# Designing a minibinder for a bacterial YPDG domain-containing protein

The target, a bacterial YPDG domain-containing protein: MTYPDGSKDTVDVTVTVSEPDAPVVKDDESFAPEYEDGKGKPGEDAKVDAPKFTDKDGNSTTAPEGTKFAPGENAPEGVKVDEATGEITVPVSADAKPGDKITVPVVVTYPDGSKDTVDVTVTSQSLGSL

The starting binder: SKYYKKKLKSIAFLIQKRLKKILRKFYNYFAKKNKSPKLTNKVGVILTKIQKILTRIRLRIVKIINKLN

Backbone model:
Amino acid sequence: MTYPDGSKDTVDVTVTVSEPDAPVVKDDESFAPEYEDGKGKPGEDAKVDAPKFTDKDGNSTTAPEGTKFAPGENAPEGVKVDEATGEITVPVSADAKPGDKITVPVVVTYPDGSKDTVDVTVTSQSLGSL
Amino acid sequence: SKYYKKKLKSIAFLIQKRLKKILRKFYNYFAKKNKSPKLTNKVGVILTKIQKILTRIRLRIVKIINKLN
């Protein structure tokens, strides 16, 4: 059986497959997501805006195209995260008291497969009595 | 120099990422072992606050680095 011209091929054809310019910096080492805290009234859904991203220089930037968002491990029941935007919907219990807090973990998966996890807190507001 | 500024900012960025990973691993381990949703939520709130503080510290460090001569 004839080996391909790359004797390198039998050891690791996949090595030669990564024809990109090295070194490759992972997306999770280039972007930092942050959420603003959310607020919601008992018995209603709280909405949390999409996260903002910063780069290594501290400048605002956008996530790479194809970045996906999902609820992280131990997310509260009923939390929904928009896969494309990272917007969050958090049901606030009708029994929540003013100042109660809910923590929502969000996993950010970049196009290169690297991941970040970012947390956001949603605080229950008073219902406006006095 | 520009080279040192870029290197320092990258180091601060990676340190923040590593600390956030450590906090995440602690939270997940605690949540799995503890089994109390109320206590787990309390810990999550504290760790979220720490993560925001780490972000503020990094951004403050970046501003200081940018002003070095």
């Amino acid at each position: 059986m004839t080996y391909p011209d790359g004797s390198k091929d039998t050891v690791d054809v996949t090595v030669t497959v990564s024809e990109p310019d090295a070194p490759v910096v992972k997306d999770d080492e280039s972007f930092a997501p942050e959420y603003e805290d959310g607020k919601g009234k008992p018995g209603e859904d709280a909405k949390v805006d999409a996260p903002k991203f910063t780069d290594k220089d501290g400048n605002s930037t956008t996530a790479p195209e194809g970045t996906k968002f999902a609820p992280g491990e131990n997310a509260p029941e009923g939390v929904k995260v928009d896969e494309a935007t990272g917007e969050i919907t958090v049901p606030v219990s009708a029994d929540a008291k003013p100042g109660d807090k809910i923590t929502v973990p969000v996993v950010v998966t970049y196009p290169d497969g690297s991941k970040d996890t970012v947390d956001v807190t949603v605080t229950s507001q008073s219902l406006g009595s006095l | 120099s520009k080279y040192y500024k870029k290197k320092l900012k990258s180091i601060a960025f990676l340190i923040q990422k590593r600390l956030k990973k450590i906090l995440r691993k602690f939270y997940n381990y605690f949540a799995k072992k503890n089994k109390s949703p109320k206590l787990t939520n309390k810990v999550g709130v504290i760790l979220t606050k720490i993560q925001k503080i780490l972000t503020r510290i990094r951004l403050r460090i970046v501003k200081i680095i940018n002003k070095l001569n």

Every structure and binding outcome here is a computed prediction rather than a measurement.

## The helices and the target's 28–37 stretch

The first design makes four replacements in the binder, S10A, F13N, K52R and R58M, and ranks far worse than the start. It has no reliable placement on the target, so only the old contacts offer clues. On helix 1, F13 lay against target residues E29 to A32, D55 and K56, a broad patch that a small, polar asparagine probably cannot cover. Helix 2's R58 also hydrogen-bonded to the target, so the blame may be shared.

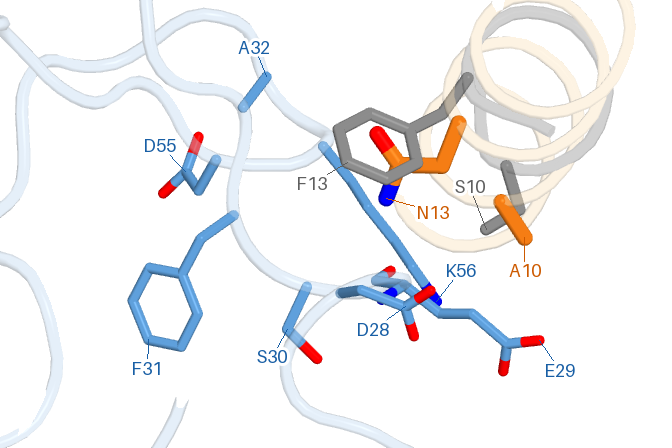
F13N and S10A, laid onto the earlier pose near target E29–A32 and K56, with old side chains gray, new ones orange and target residues blue. The close-ups each come from a single predicted structure, whose polar contacts are dashed; some don't hold up in repeat predictions, and the text doesn't count them.

With I22K and N28Y, the ranking is essentially unchanged. Position 22 stays clear of the target. N28 only grazed target E73 and N74, while the longer tyrosine rests against N74 and P105 and hydrogen-bonds to D119, for no net benefit.

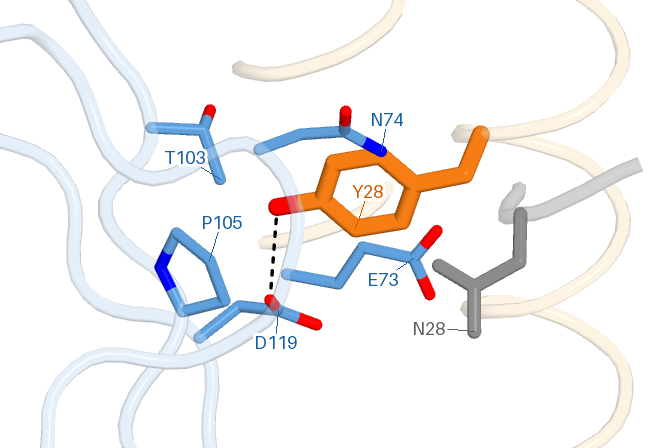
N28Y near target N74, P105 and D119.

Q51T and K52Y, on helix 2, also leave the ranking about level. Position 51 gives up its hydrogen bond to target D119, and position 52 its links to target Y35 and D37. A new salt bridge from binder R56 to target E34 may compensate. The start remains the best design so far.

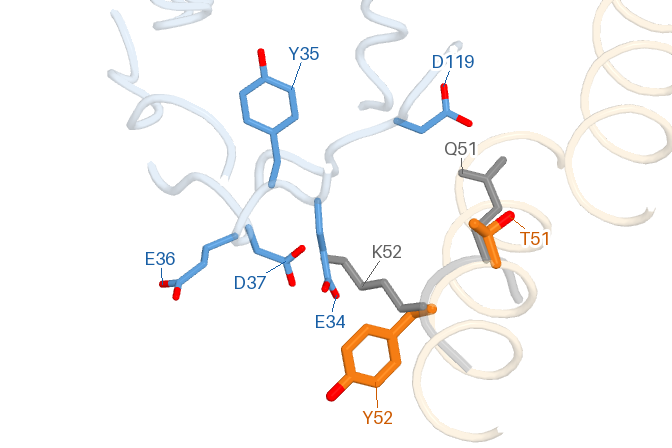
K52Y and Q51T beside target E34–D37 and D119.

Pairing K9H with F13T brings a large predicted loss. No dependable complex emerges. K9 formed a salt bridge with target D57, which a mostly neutral histidine would struggle to keep, and threonine offers much less surface than F13's ring.

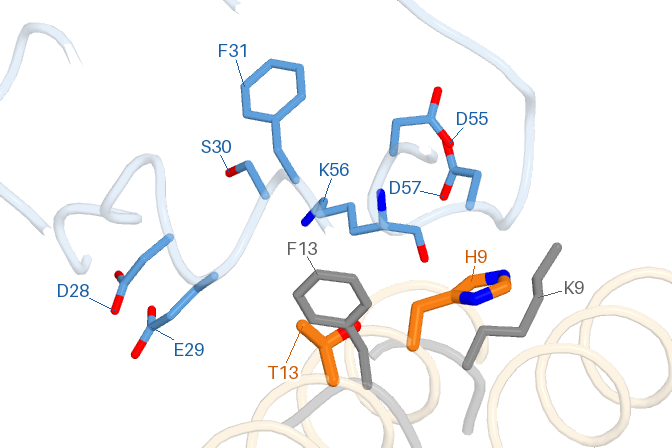
F13T and K9H near target E29–F31 and D55–D57.

## Along the target's strands

The next design combines K9S, Q16R, K20R and V45L and ranks much worse. Its position on the target is uncertain. Serine cannot replace K9's charge, and leucine may fit poorly where helix 2's V45 met target K101 and T103. The arginines at least suit the nearby acidic target residue E34.

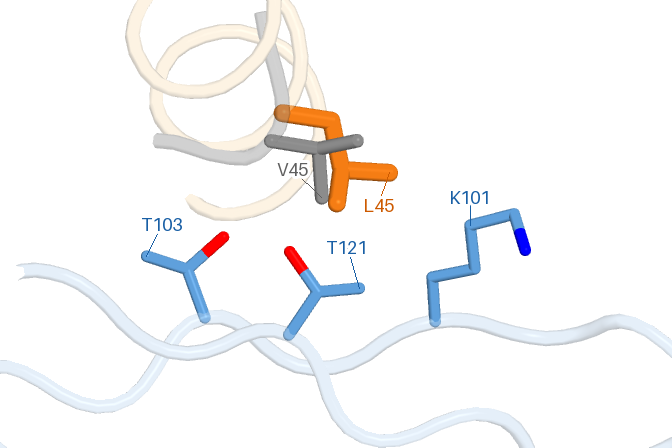
V45L beside target K101, T103 and T121.

Q16K, R24Q and N28D together give a predicted loss. K16 gains a salt bridge to target E34, but binder K20 loses its own. Q24 still touches target T117 without arginine's salt bridge to D119, and D28 adds negative charge facing an acidic target. Poorer charge matching is a plausible cause.

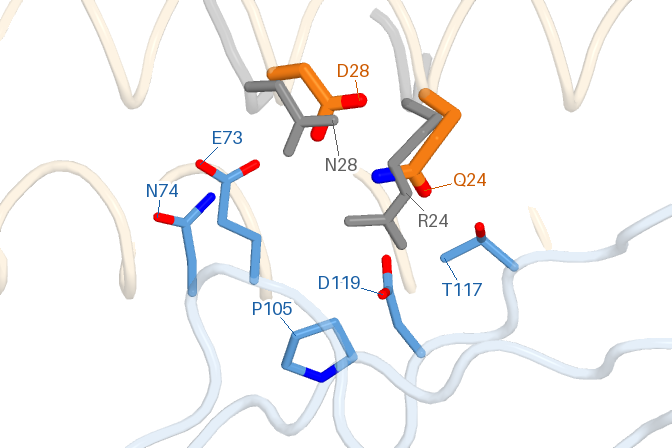
R24Q and N28D near target N74, T117 and D119.

A design carrying F13I, K17R and R24K ranks far worse. The replacements look conservative, yet the binder finds no convincing placement. K17 hydrogen-bonded to the backbone of target D28 and F31 and paired with D116, an arrangement that may demand lysine's compact tip. Losing F13's flat ring or R24's reach could matter as much.

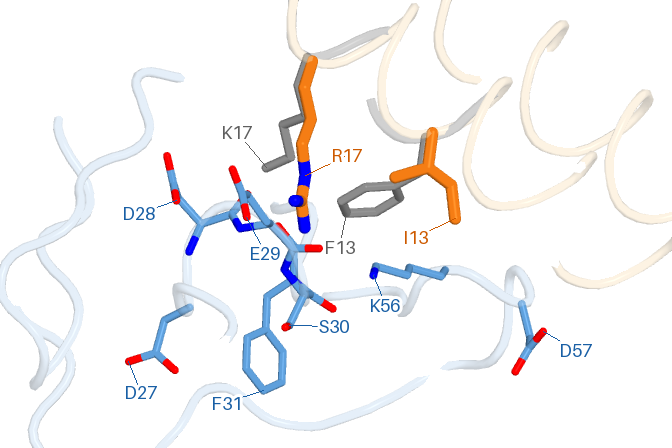
F13I and K17R, laid onto the earlier pose beside target D28–F31.

K9Y, F13N, K17I and V45Y produce a steep predicted loss. The complex is again too uncertain to read. Helix 1 sheds both its central ring and the charges that met target D57 and D116, while helix 2 must accommodate a bulky tyrosine by target K101.

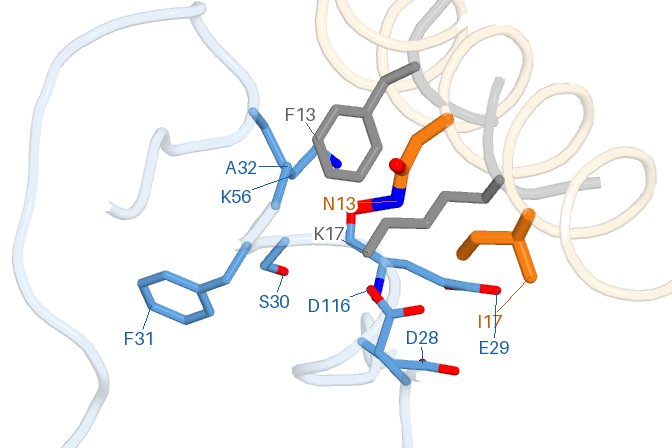
F13N and K17I near target D28–A32 and D116.

With T48V and T55S, the design ranks better. Valine has threonine's shape with a methyl in place of the hydroxyl, and it keeps the contact with target D119 and V120, possibly at a lower cost of burial. S55 only brushes target E34, where threonine made a hydrogen bond, but binder K52 now pairs with that glutamate. Neither replacement is tested alone, and both carry forward in the best design so far.

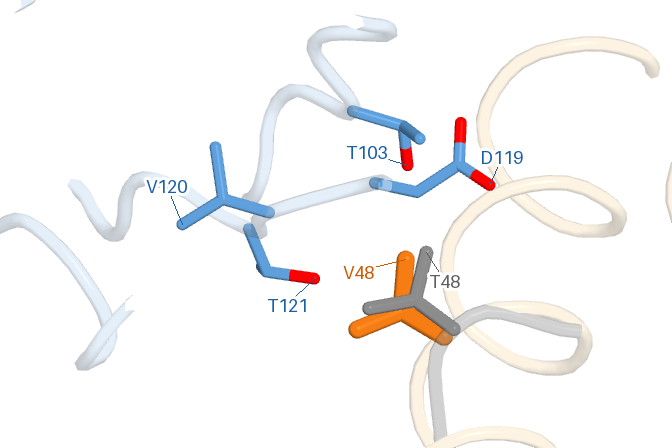
T48V against target T103, D119 and V120.

## Around the target's 54–58 turn

Adding F13M, L47F and R58L gives a predicted loss. Methionine still reaches target E29, S30 and K56 but misses F31 and A32, suggesting that a flexible chain is an incomplete substitute for the ring. L58 drops arginine's hydrogen bonds to target T54 and D55. F47's closer contact with target D119 does not rescue the design.

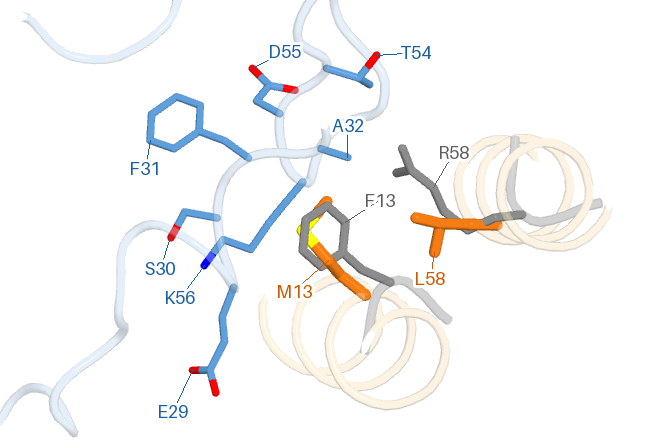
F13M and R58L near target E29–A32 and T54–K56.

The combination N28Y, Y29K and R58Y yields a predicted gain. Y28 hydrogen-bonds to target D119, and Y58 trades arginine's partners for the backbone of target K56 and G58. K29 makes no lasting contact, though its charge may suit the acidic target. N28Y was earlier part of a neutral pair, so credit is hard to assign. All three join the best design so far.

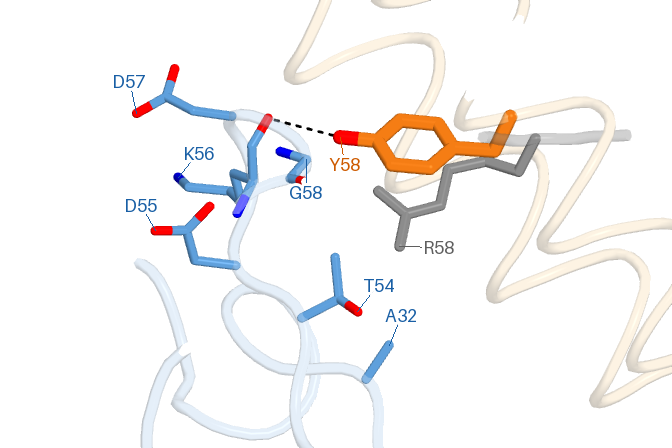
R58Y beside target T54–G58.

K17L, K52M and S55H make the design rank worse. L17 touches target E29 but cannot supply lysine's backbone hydrogen bonds or its salt bridge to target D116. M52 likewise loses the links to target Y35 and D37. H55 sits against target E34 and T54, apparently too little to offset the missing lysines.

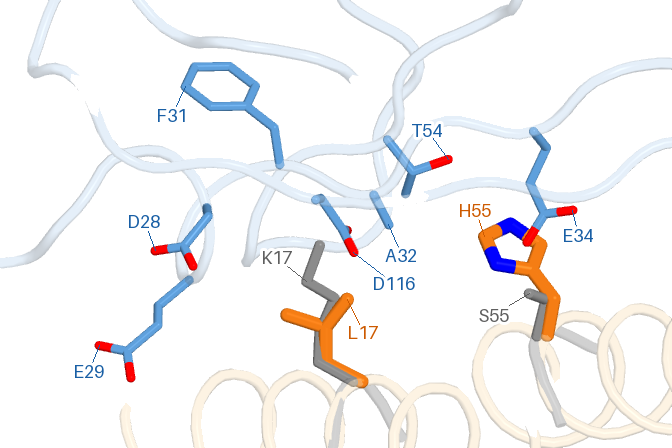
K17L and S55H near target E29, E34, T54 and D116.

Next come K49P and Y58R, for a predicted loss. Arginine recovers its hydrogen bonds to target T54 and D55. Position 49 stays off the target, but proline disrupts helical hydrogen bonding and may distort helix 2. That would fit binder L47 slipping from target D119, although the replacements are not separated.

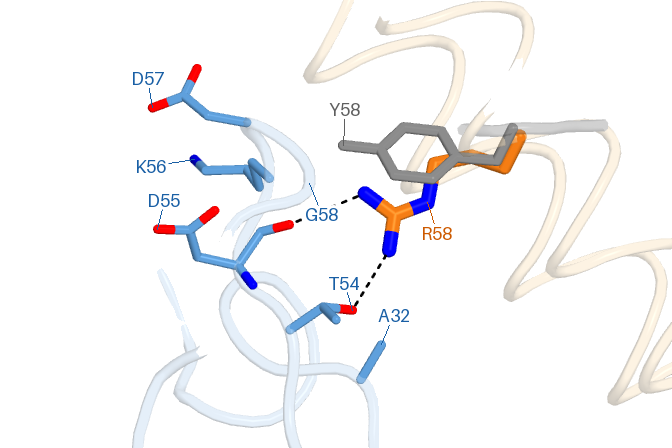
Y58R near target T54, D55 and K56.

A design with K9E, K21Q, L47I and R56I ranks far worse. No trustworthy binding arrangement is found. Binder K9, K21 and R56 formed salt bridges with target D57, D28 and E34, respectively. All those positive charges go, and E9 would be expected to repel its former partner.

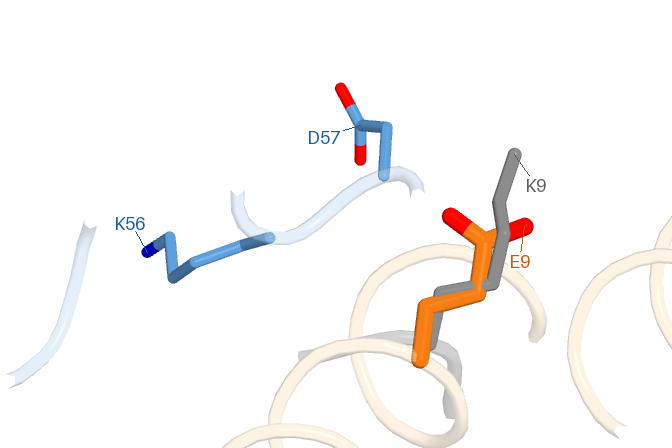
K9E beside target K56 and D57.

L14N, Y27H, G44S and V62D lead to a large predicted loss. N14 largely loses leucine's contact with target E29, while H27 and S44 make modest contacts with target D119 and T103. D62 puts an acid near target D57, whose salt bridge with binder K9 disappears. Repulsion is plausible, but unproven.

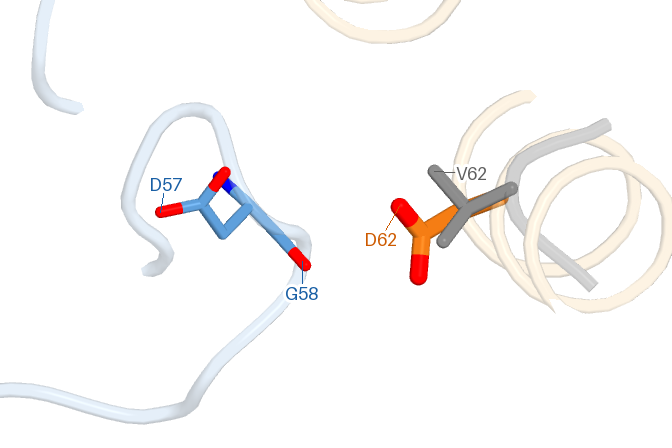
V62D near target D57 and G58.

## Across the helix faces

With R24V and L59W, the ranking falls sharply. Valine keeps the contact with target T117 but, like glutamine before it, loses the salt bridge to D119. Tryptophan extends leucine's contact with target G58 to T54, and its bulk may shift the binder, since K9's salt bridge also goes.

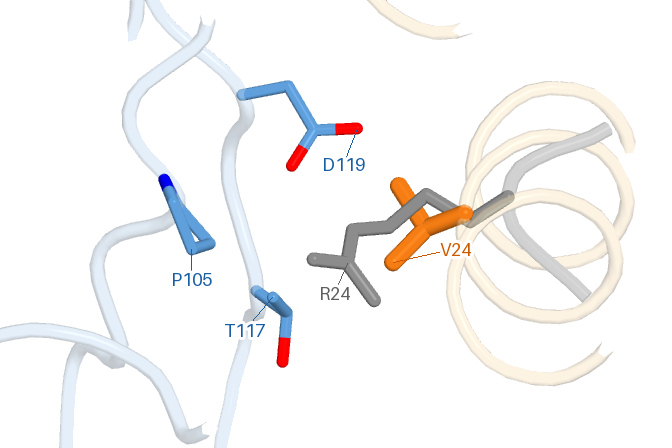
R24V near target P105, T117 and D119.

The set K6E, L14F, V45I and V48F ranks much worse. The binder's placement is unresolved. E6 reverses a charge that paired with target D57, and the other replacements enlarge side chains already touching the target. Crowding seems especially likely at 48, where valine lay against target D119 and V120.

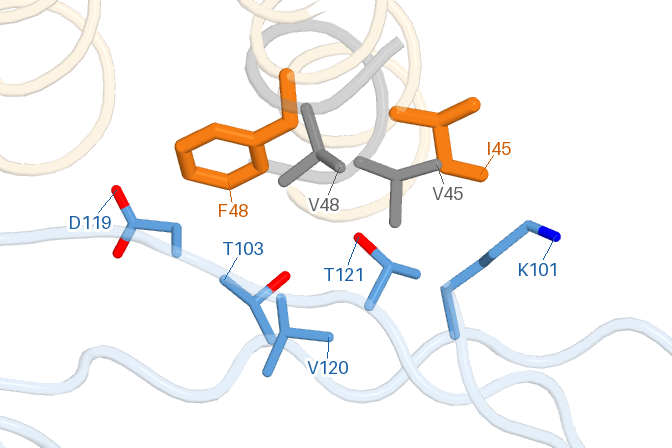
V48F and V45I beside target K101, T103, D119 and V120.

S10Y, I22K, I53L and Y58R deliver a predicted gain, and all are kept. Where serine barely reached target K56, Y10 lies against it and hydrogen-bonds to the backbone of target E29. K22 and L53 stay off the interface, and R58 returns to target T54 and D55. The tyrosine is an appealing explanation, though not an isolated one. Arginine's presence here also points to proline as the likelier culprit in the K49P design.

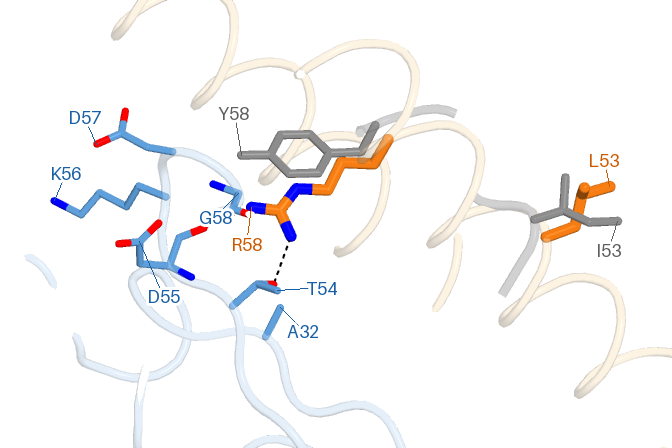
Y58R and I53L, with target T54–G58 drawn.

## The whole interface

That last design is the best overall and ranks far better than the start, with a confidently predicted interface. It carries S10Y, I22K, N28Y, Y29K, T48V, I53L and T55S, with the original arginine back at 58.

The final sequence: SKYYKKKLKYIAFLIQKRLKKKLRKFYYKFAKKNKSPKLTNKVGVILVKIQKLLSRIRLRIVKIINKLN

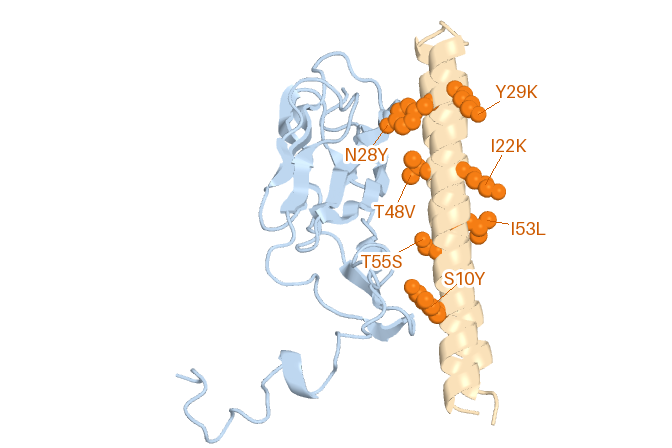
The final complex, with the target pale blue, the binder pale orange and side chains that differ from the start as orange spheres.

Because replacements always came in groups, these preferences are inferences. On helix 1, the predictions favor phenylalanine at 13 over the target's E29–A32 patch, flanked by tyrosine at 10 and leucine at 14. They also favor positive charges facing the target's acids: K6 and K9 at D57, K21 at D28, R24 at D119, and K17 at D116 and the backbone of D28 and F31. Every design that replaces K9, F13, K17 or R24 ranks worse.

On helix 2, they favor compact valines at 45 and 48 against the target's K101–T103 and D119–V120 strands, a small serine at 55 by target E34, and a side chain at 58, arginine or tyrosine, that can hydrogen-bond to the target's 54–58 turn. K52 pairs with target D37 but appears less essential.

The predictions argue against acids facing this acidic surface, stripping helix 1 of its ring or charges, extra bulk at 45, 48 or 59, and proline within helix 2.